Minibinder edits against a Streptomyces tetratricopeptide repeat protein

Target, a tetratricopeptide repeat protein from Streptomyces: MELQGLLNLNRWLYEAAHERFVAADAIYGAIGPDQEGAHDLPRAHALSQRHQGRALRGMGRLEESRGLLEAAVDFFAEQGEPYNQARALTDLAETLHDAGDNAEALTRIAAAERLLTPTAIPHLGYLAALRLRCEVAR

Starting binder: SKKERLESALERLGEAIDIFVDSDYDDDDLDFILEEILKSLDSVAEKFPDEKLSKIVKKLKKKVEKELAKNDDDDDDDD

Here is the predicted structure of the unmutated complex.
């Protein structure tokens, strides 16, 4: 496999991951309201949006990533799911940082930190590292 | 100032590192987080060569590298 082929394989993995989550979303939308588990579909959709957002960031499609991640943040905020909201905010901050919007990323990091103290210590460490990256870059 | 923000961010990171060391997590996610911390610390040293910041970075890197060595099966030390 040529060097160019290795670079294409990495992009292919992100594209395949994105397509897989889009397909899962379509299946969730086809499930009827009277089927078992249908009440969990909006949450499953929001989790899929998080993963799609991460894949889109890996592909450099930063504006699309941001849109999906903002929707996931709003969903988990509305549901009162602070851990999932903080994870979505973290993913959003990563996308904002990659886009060069480091002040905006720091806002989301602060919001995620507020949601997680003191219950999610490994993730707080990740946010501290991301905060440092954003402060260096801005 | 930017130096003060970097110092504050480094202090917050140091608190998190100390918790990881004390908590003795055996988790693949922890190794990933520790490696991301190292990348962030290196970025500070490269872009802001300040004596105080460099001392803080060196201290924190030593802690993280020691914790990563515990989690790796890489024992390069002679018996």
């Amino acid at each position: 496999m040529e060097l160019q082929g290795l670079l294409n394989l990495n992009r292919w993995l992100y594209e395949a991951a994105h397509e897989r989550f889009v397909a899962a979303d379509a299946i969730y939308g086809a499930i009827g309201p009277d089927q078992e588990g249908a009440h969990d579909l909006p949450r499953a959709h929001a989790l899929s949006q998080r993963h799609q957002g991460r894949a889109l960031r890996g592909m450099g499609r930063l504006e699309e990533s941001r849109g999906l991640l903002e929707a996931a943040v709003d969903f988990f905020a509305e549901q009162g799911e602070p851990y999932n909201q903080a994870r979505a905010l973290t993913d959003l901050a990563e996308t904002l940082h990659d886009a060069g919007d480091n002040a905006e990323a720091l806002t989301r990091i602060a919001a995620a930190e507020r949601l997680l103290t003191p219950t999610a210590i490994p993730h707080l460490g990740y946010l501290a590292a991301l905060r440092l990256r954003c402060e260096v870059a801005r | 100032s930017k130096k003060e923000r970097l110092e504050s961010a480094l202090e917050r990171l140091g608190e998190a590192i100390d918790i990881f060391v004390d908590s003795d997590y055996d988790d693949d996610d922890l190794d990933f987080i520790l490696e991301e911390i190292l990348k962030s610390l290196d970025s500070v040293a490269e872009k802001f060569p300040d004596e105080k910041l460099s001392k803080i970075v060196k201290k924190l890197k030593k802690k993280v590298e020691k914790e990563l060595a515990k989690n790796d099966d890489d024992d390069d030390d002679d018996d």

All structures and binding effects here are model predictions, and experiments might show something different.

1. The first mutant combined Ile33Val and Pro49Asp. Ile33, in the binder's second helix, rested on target Pro122 and Tyr126, while Pro49 lay in a loop with no lasting target contact. Predicted affinity rose, making this the parent, the design on which further edits were built. Val33 kept both contacts and added target Gly125, while Asp49 stayed off the interface. A shorter side chain may have fitted closer to the target's backbone, though neither edit was tried alone.

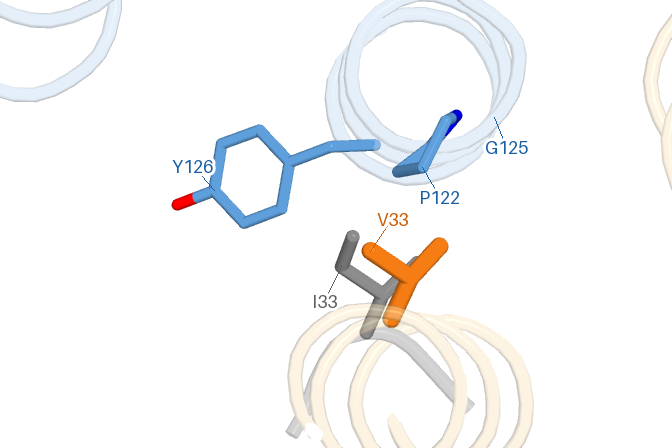
Ile33Val by target Pro122, Gly125 and Tyr126, with the old side chain gray, the new one orange and target residues blue. These views use one predicted model apiece and draw its polar contacts as dashes; some don't hold up in repeat predictions, and the text doesn't count them.

2. Glu36Arg reversed the charge of a second-helix residue that lay against target Tyr126. The calculation disfavored it. Arg36 formed a salt bridge with target Glu94, but left Tyr126 and came close to target Arg133. Lost packing and repulsion between the arginines probably outweighed the new ion pair.

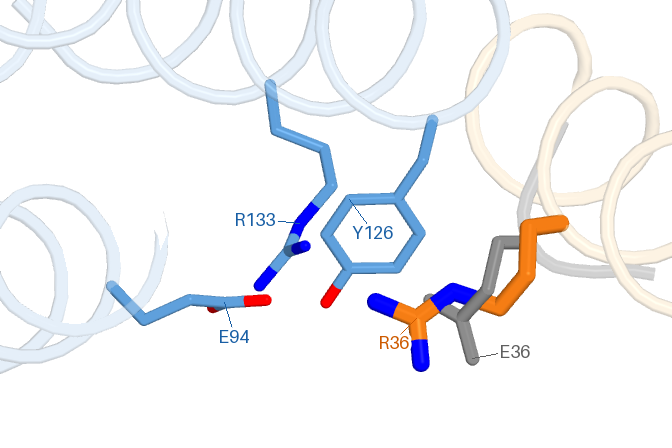
Glu36Arg with target Glu94, Tyr126 and Arg133.

3. Arg5Gln was paired with Val44Ile. In the first helix, Arg5 formed a salt bridge with target Glu135 and leaned on target Arg138 despite their like charges; in the second, Val44 touched target Leu132. Predicted affinity fell sharply, and the parent stayed. The binder adopted a different pose, with Gln5 against target Leu3 and Ile44 making no stable contact. Either losing the salt bridge or adding bulk beside Leu132 could have unsettled it.

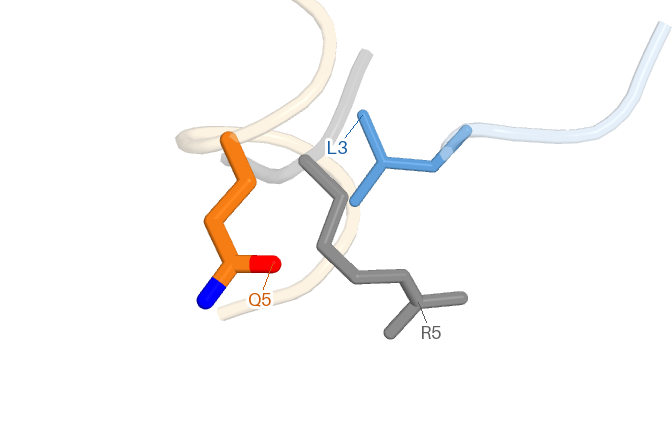
Arg5Gln by target Leu3, with the old binder laid onto the new pose.

4. Next came Arg5Ala, Val33Phe and Lys47Phe. Binder Arg5 paired with target Glu135, Val33 sat on target Pro122, Gly125 and Tyr126, and Lys47 lay against target Val136. Predicted binding was greatly reduced. Ala5 only grazed Glu135, Phe33 lost Gly125, Phe47 had no persistent contact, and binder Ser40 came off target Leu132. The loss of Arg5, shared with mutant 3, was a plausible cause, but the aromatic rings may also have fitted poorly.

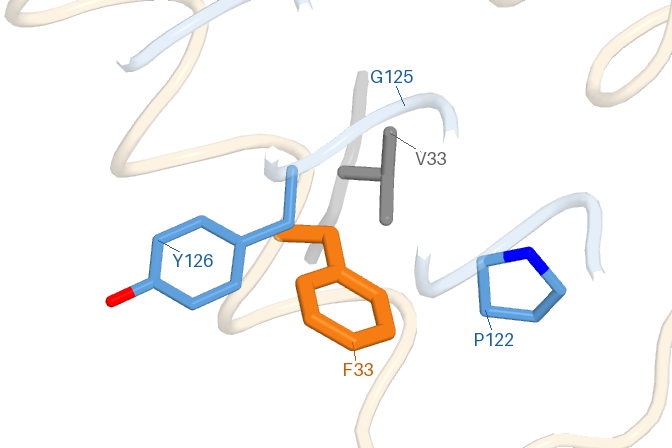
Val33Phe with target Pro122, Gly125 and Tyr126.

5. Leu6Ala shortened a first-helix side chain that rested on target Glu135 and Val136. Predicted binding was essentially unchanged, and the edit was not kept. Ala6 just brushed those residues and target Leu132; binder Ala9 gained contact with Glu135, while binder Ser40 lost Leu132. The leucine's bulk appeared dispensable, perhaps because small adjustments nearby compensated.

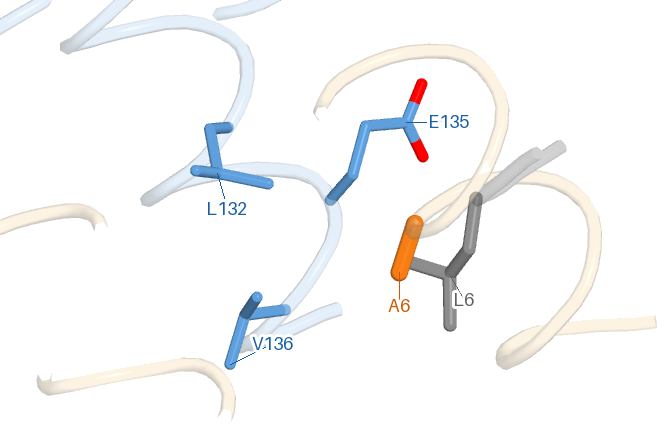
Leu6Ala with target Leu132, Glu135 and Val136.

6. This mutant carried Lys2Arg, Leu6Met and Ala9Leu, all in the first helix. Lys2 hydrogen-bonded to the target backbone at Val136 and Arg138, Leu6 touched target Glu135 and Val136, and Ala9 faced target Leu132. The set was expected to reduce affinity substantially. Arg2 lost the hydrogen bonds, Met6 shifted to Leu132, and Leu9 spread over target Arg131, Leu132 and Glu135. Binder Ser43 gained target Val136, but binder Arg5 stopped packing against Glu135 and Arg138, and binder Arg12 against Arg131. Extra bulk at position 9 may have wedged the helix away, although the missing hydrogen bonds could matter as much.

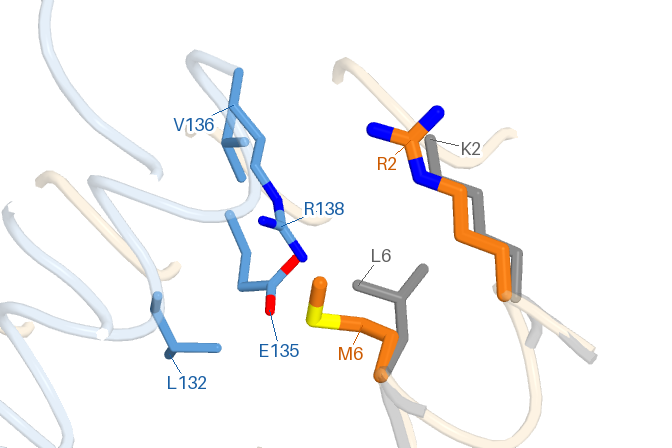
Lys2Arg and Leu6Met near target Leu132, Glu135, Val136 and Arg138, with the old binder laid onto the new pose.

7. Ser43Glu replaced a second-helix serine that made only glancing contact with target Val136. Predicted binding was improved, and the mutant became the parent. Glu43 lay along target Arg133 and formed a salt bridge with it. Since this was the only edit, the gain belonged to it, most likely because glutamate had both the reach and the charge to engage the arginine.

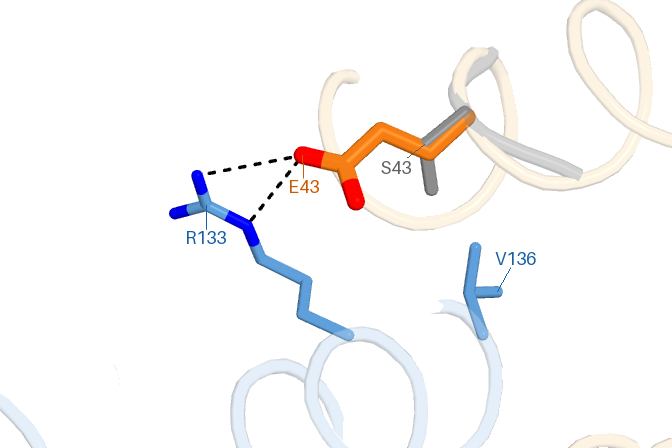
Ser43Glu with target Arg133 and Val136, the old binder laid onto the new pose.

8. Ala9Lys, Leu13Asn and Ala16Arg changed successive turns of the first helix. Ala9 touched target Leu132, Leu13 touched target Ala128, and Ala16 skimmed target Gly125 and Ala128. The calculation strongly disfavored the mutant. It could not be placed on the target with confidence, so no new contacts could be read. Putting long charged chains and a polar amide against this largely nonpolar strip probably spoiled the fit.

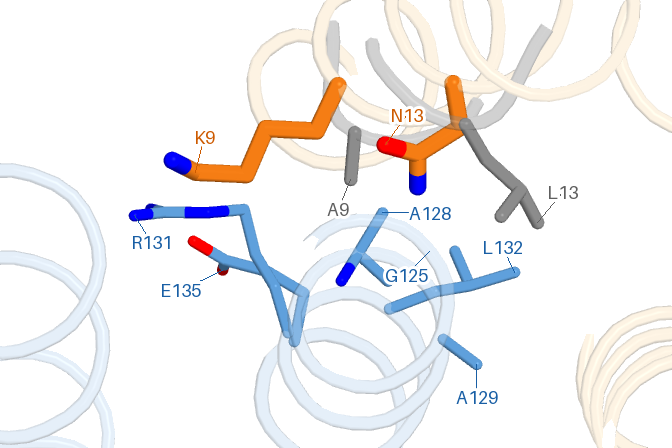
Leu13Asn and Ala9Lys, laid onto the earlier design's pose, near target Gly125, Ala128, Ala129, Arg131, Leu132 and Glu135.

9. Asp29Tyr came with Phe48Trp. Asp29, in the second helix, had no consistent target contact, while the loop residue Phe48 rested on target Val136. Predicted affinity fell, so both edits were dropped. Tyr29 packed against target Pro122 and His123 and hydrogen-bonded to the latter, and binder Leu13 gained target Ala129. However, Trp48 lost Val136 and binder Arg5 no longer packed against target Arg138. The losses at that end may have outweighed the tyrosine's new contacts.

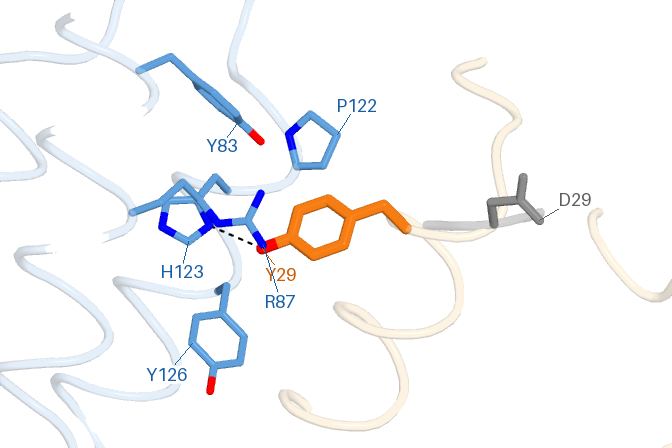
Asp29Tyr among target Tyr83, Arg87, Pro122, His123 and Tyr126, with the old binder laid onto the new pose.

10. Ala16Glu, Phe20Leu and Asp29Ile were made together. In the first helix, Ala16 skimmed target Gly125 and Ala128 and Phe20 covered target Ile121 and Pro122; binder Asp29 had no regular partner. The combination was expected to enhance affinity and became the parent. Glu16 lay across target Leu124, Gly125 and Ala128, Leu20 kept only Ile121, and Ile29 took up Pro122, while binder Val33 lost target Tyr126. Better coverage of this nonpolar patch, partly by glutamate's methylene groups, was a reasonable explanation, but no single edit could be credited.

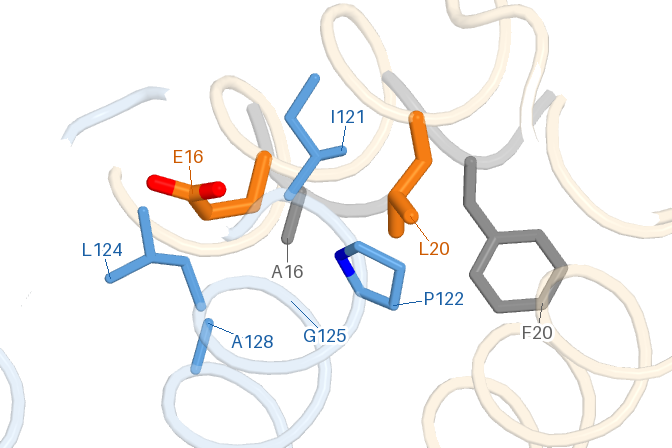
Phe20Leu and Ala16Glu with target Ile121, Pro122, Leu124, Gly125 and Ala128.

11. Tyr25His was combined with Leu53Val. Tyr25, in the loop after the first helix, lay on target Ile121 and Pro122 and hydrogen-bonded to the backbone of target Thr119; Leu53, in the third helix, was off the interface. Predicted affinity held about level, and the parent was retained. His25 kept the packing without the hydrogen bond, and Val53 remained out of contact. Binder Val44 picked up target Val136 as binder Phe48 lost it, which may have been an even trade.

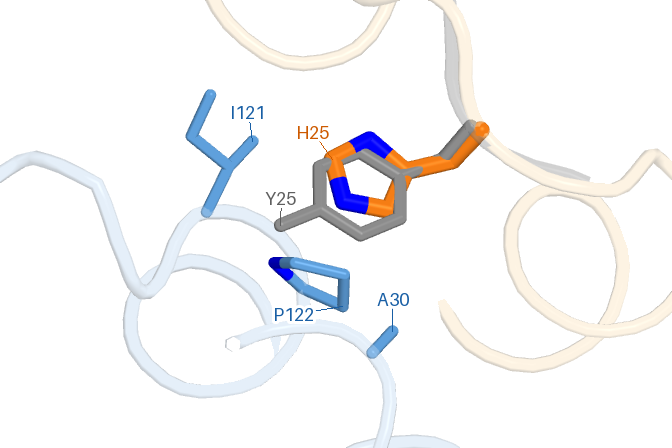
Tyr25His near target Ala30, Ile121 and Pro122, with the old binder laid onto the new pose.

12. Ile19Lys and Asp24Lys altered a first-helix residue touching target Ile121 and a loop residue with no stable contact. The calculation showed no real preference, and neither edit was carried forward. Lys19 only brushed Ile121, Lys24 found no partner, and binder Leu13 gained target Ala129. Position 19 seemed peripheral enough to tolerate a charge.

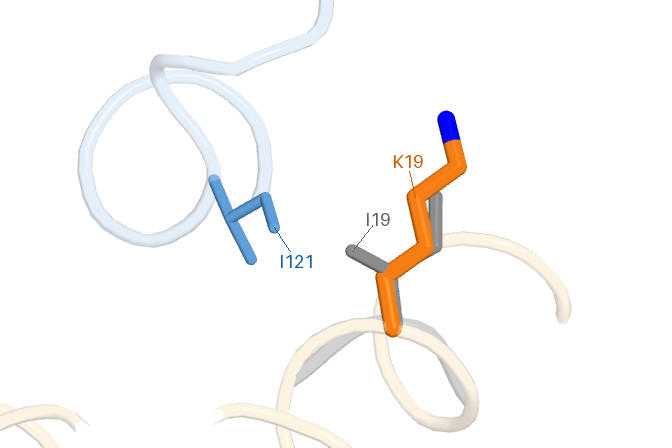
Ile19Lys beside target Ile121, with the old binder laid onto the new pose.

13. Asp22Ala and Asp27Pro removed acidic side chains from the binder's first and second helices, neither in sustained contact with the target. Predicted binding was about the same, leaving the parent in place. Ala22 and Pro27 also stayed clear of the target, which presumably explained the indifference.

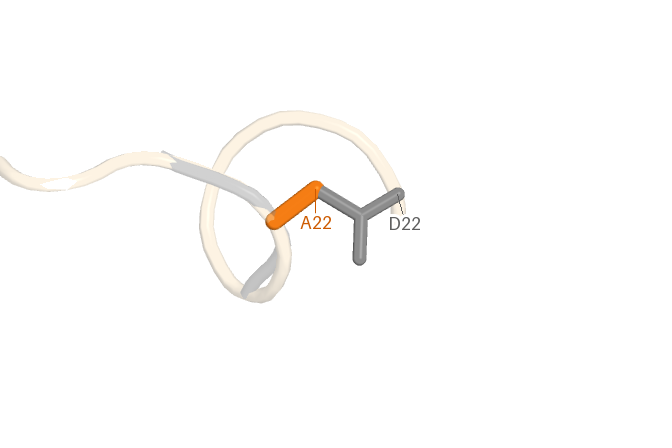
Asp22Ala, with the old binder laid onto the new pose and no target residue close enough to draw.

14. Tyr25His was then tried alone, replacing the binder tyrosine that touched target Ile121 and Pro122 and bonded to the backbone of target Thr119. Predicted affinity hardly moved, and the edit was not adopted. His25 again preserved only the packing, suggesting that the hydrogen bond added little as long as a ring covered this spot.

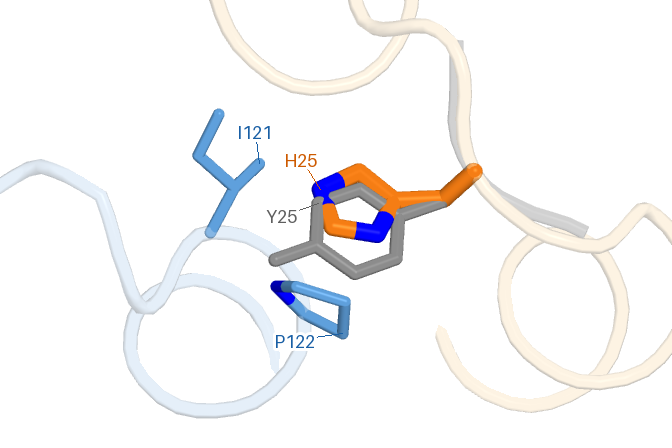
Tyr25His with target Ile121 and Pro122, the old binder laid onto the new pose.

15. Leu10Ile and Arg12Lys were conservative swaps in the first helix. Leu10 touched target Leu132, while Arg12 formed a salt bridge with target Glu113 and lay against the like-charged target Arg131. Predicted binding was effectively unchanged, so the parent stood. Ile10 kept Leu132, Lys12 lost the bridge and only grazed target Ala128 and Arg131, and binder Leu13 gained target Ala129. Relief from repulsion by Arg131 may have offset the lost ion pair.

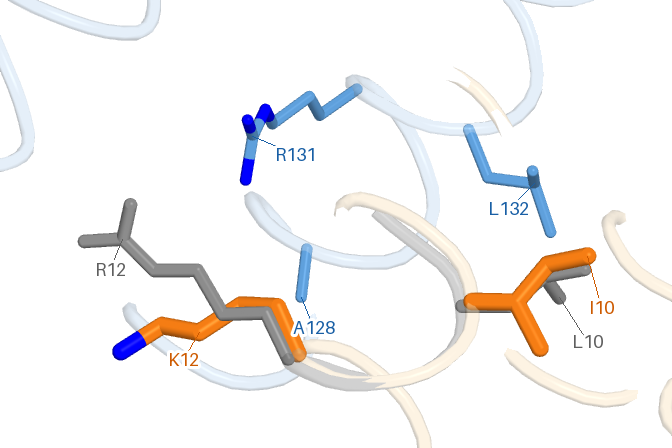
Arg12Lys and Leu10Ile near target Ala128, Arg131 and Leu132, with the old binder laid onto the new pose.

16. Val33Thr was paired with Glu43Ser. Binder Val33 sat on target Pro122 and Gly125, and Glu43 held the salt bridge to target Arg133. Predicted binding was reduced, and the mutant was set aside. Thr33 kept only Gly125, and Ser43 went back to skimming target Val136. Undoing the gain of mutant 7 probably accounted for at least part of the drop, and a hydroxyl beside the nonpolar Pro122 may have added to it.

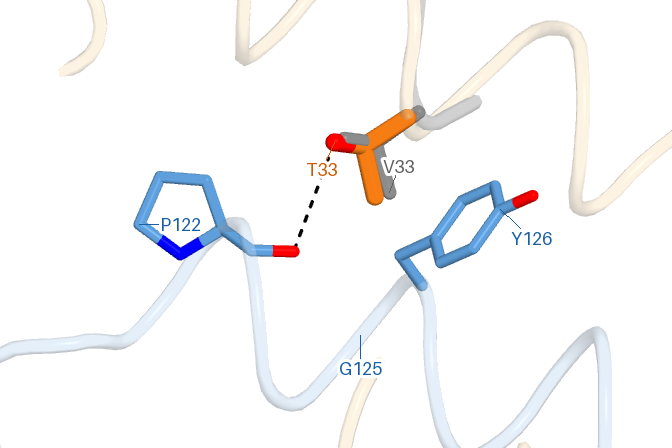
Val33Thr with target Pro122, Gly125 and Tyr126.

17. This mutant had Glu16Phe, Phe32Val and Ile37Trp. Binder Glu16 lay across target Leu124, Gly125 and Ala128; in the second helix, Phe32 rested on target Tyr126 and Ile37 brushed target Gly125 and Ala129. Predicted affinity fell steeply. Phe16 added target Ile121, and Trp37 pressed on Gly125 and Ala129, hydrogen-bonding to the Gly125 backbone. Binder Leu13 gained Ala129, and binder Glu36 paired with target Arg133, although binder Lys39 also neared that positive charge. Meanwhile Val32 lost Tyr126, and binder Leu20 and Arg12 came off target Ile121 and Arg131, respectively. Large rings crowding Gly125, the uncovering of Tyr126, or both could have been responsible.

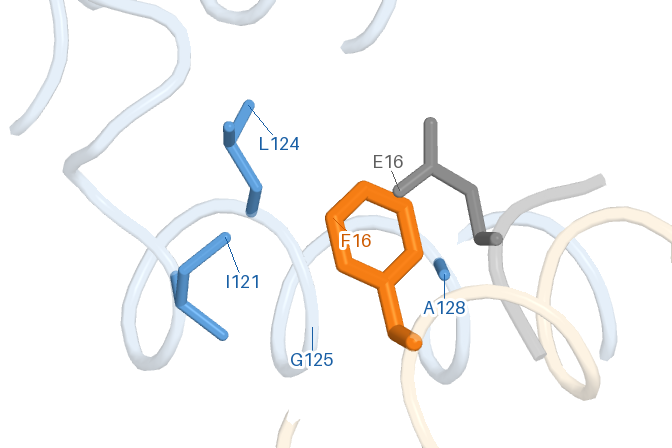
Glu16Phe with target Ile121, Leu124, Gly125 and Ala128.

The best design overall was mutant 10, carrying Ala16Glu, Phe20Leu, Asp29Ile, Ile33Val, Ser43Glu and Pro49Asp. Its interface was modelled with confidence, and its predicted binding was greatly improved over the start.

Final binder: SKKERLESALERLGEEIDILVDSDYDDDILDFVLEEILKSLDEVAEKFDDEKLSKIVKKLKKKVEKELAKNDDDDDDDD

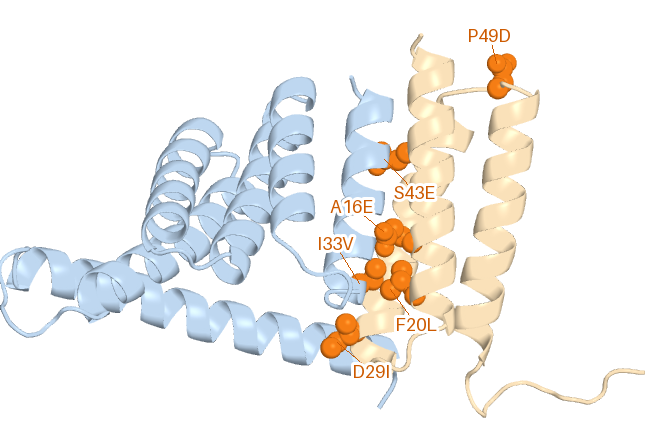
The final complex, with the target pale blue, the binder pale orange and side chains that differ from the start as orange spheres.

The predictions favored a binder whose first two helices closely covered the target helix from Ile121 to Val136. Around target Ile121 to Ala128, that meant moderate side chains: Leu13, Glu16, Leu20, Ile29 and Val33, with rings at binder positions 25 and 32 over target Pro122 and Tyr126. Target Leu132 was met by a small Ala9 and aliphatic residues at 10 and 44, and target Val136 by Lys47 and Phe48. Most of these preferences were inferred from combined edits.

The clearest evidence concerned charge near target Arg133, where the calculation favored glutamate at binder position 43 and disfavored arginine at 36. It also appeared to favor keeping binder Arg5 against target Glu135 and Lys2 on the target's terminal backbone. Binder positions 6, 12, 19 and 25 tolerated the replacements tried, and edits at 22, 24, 27 and 53 made no evident difference. The changes to avoid were those recurring in strongly disfavored mutants: removing Arg5, enlarging Ala9, or placing very bulky side chains over target Gly125, even when they made new contacts.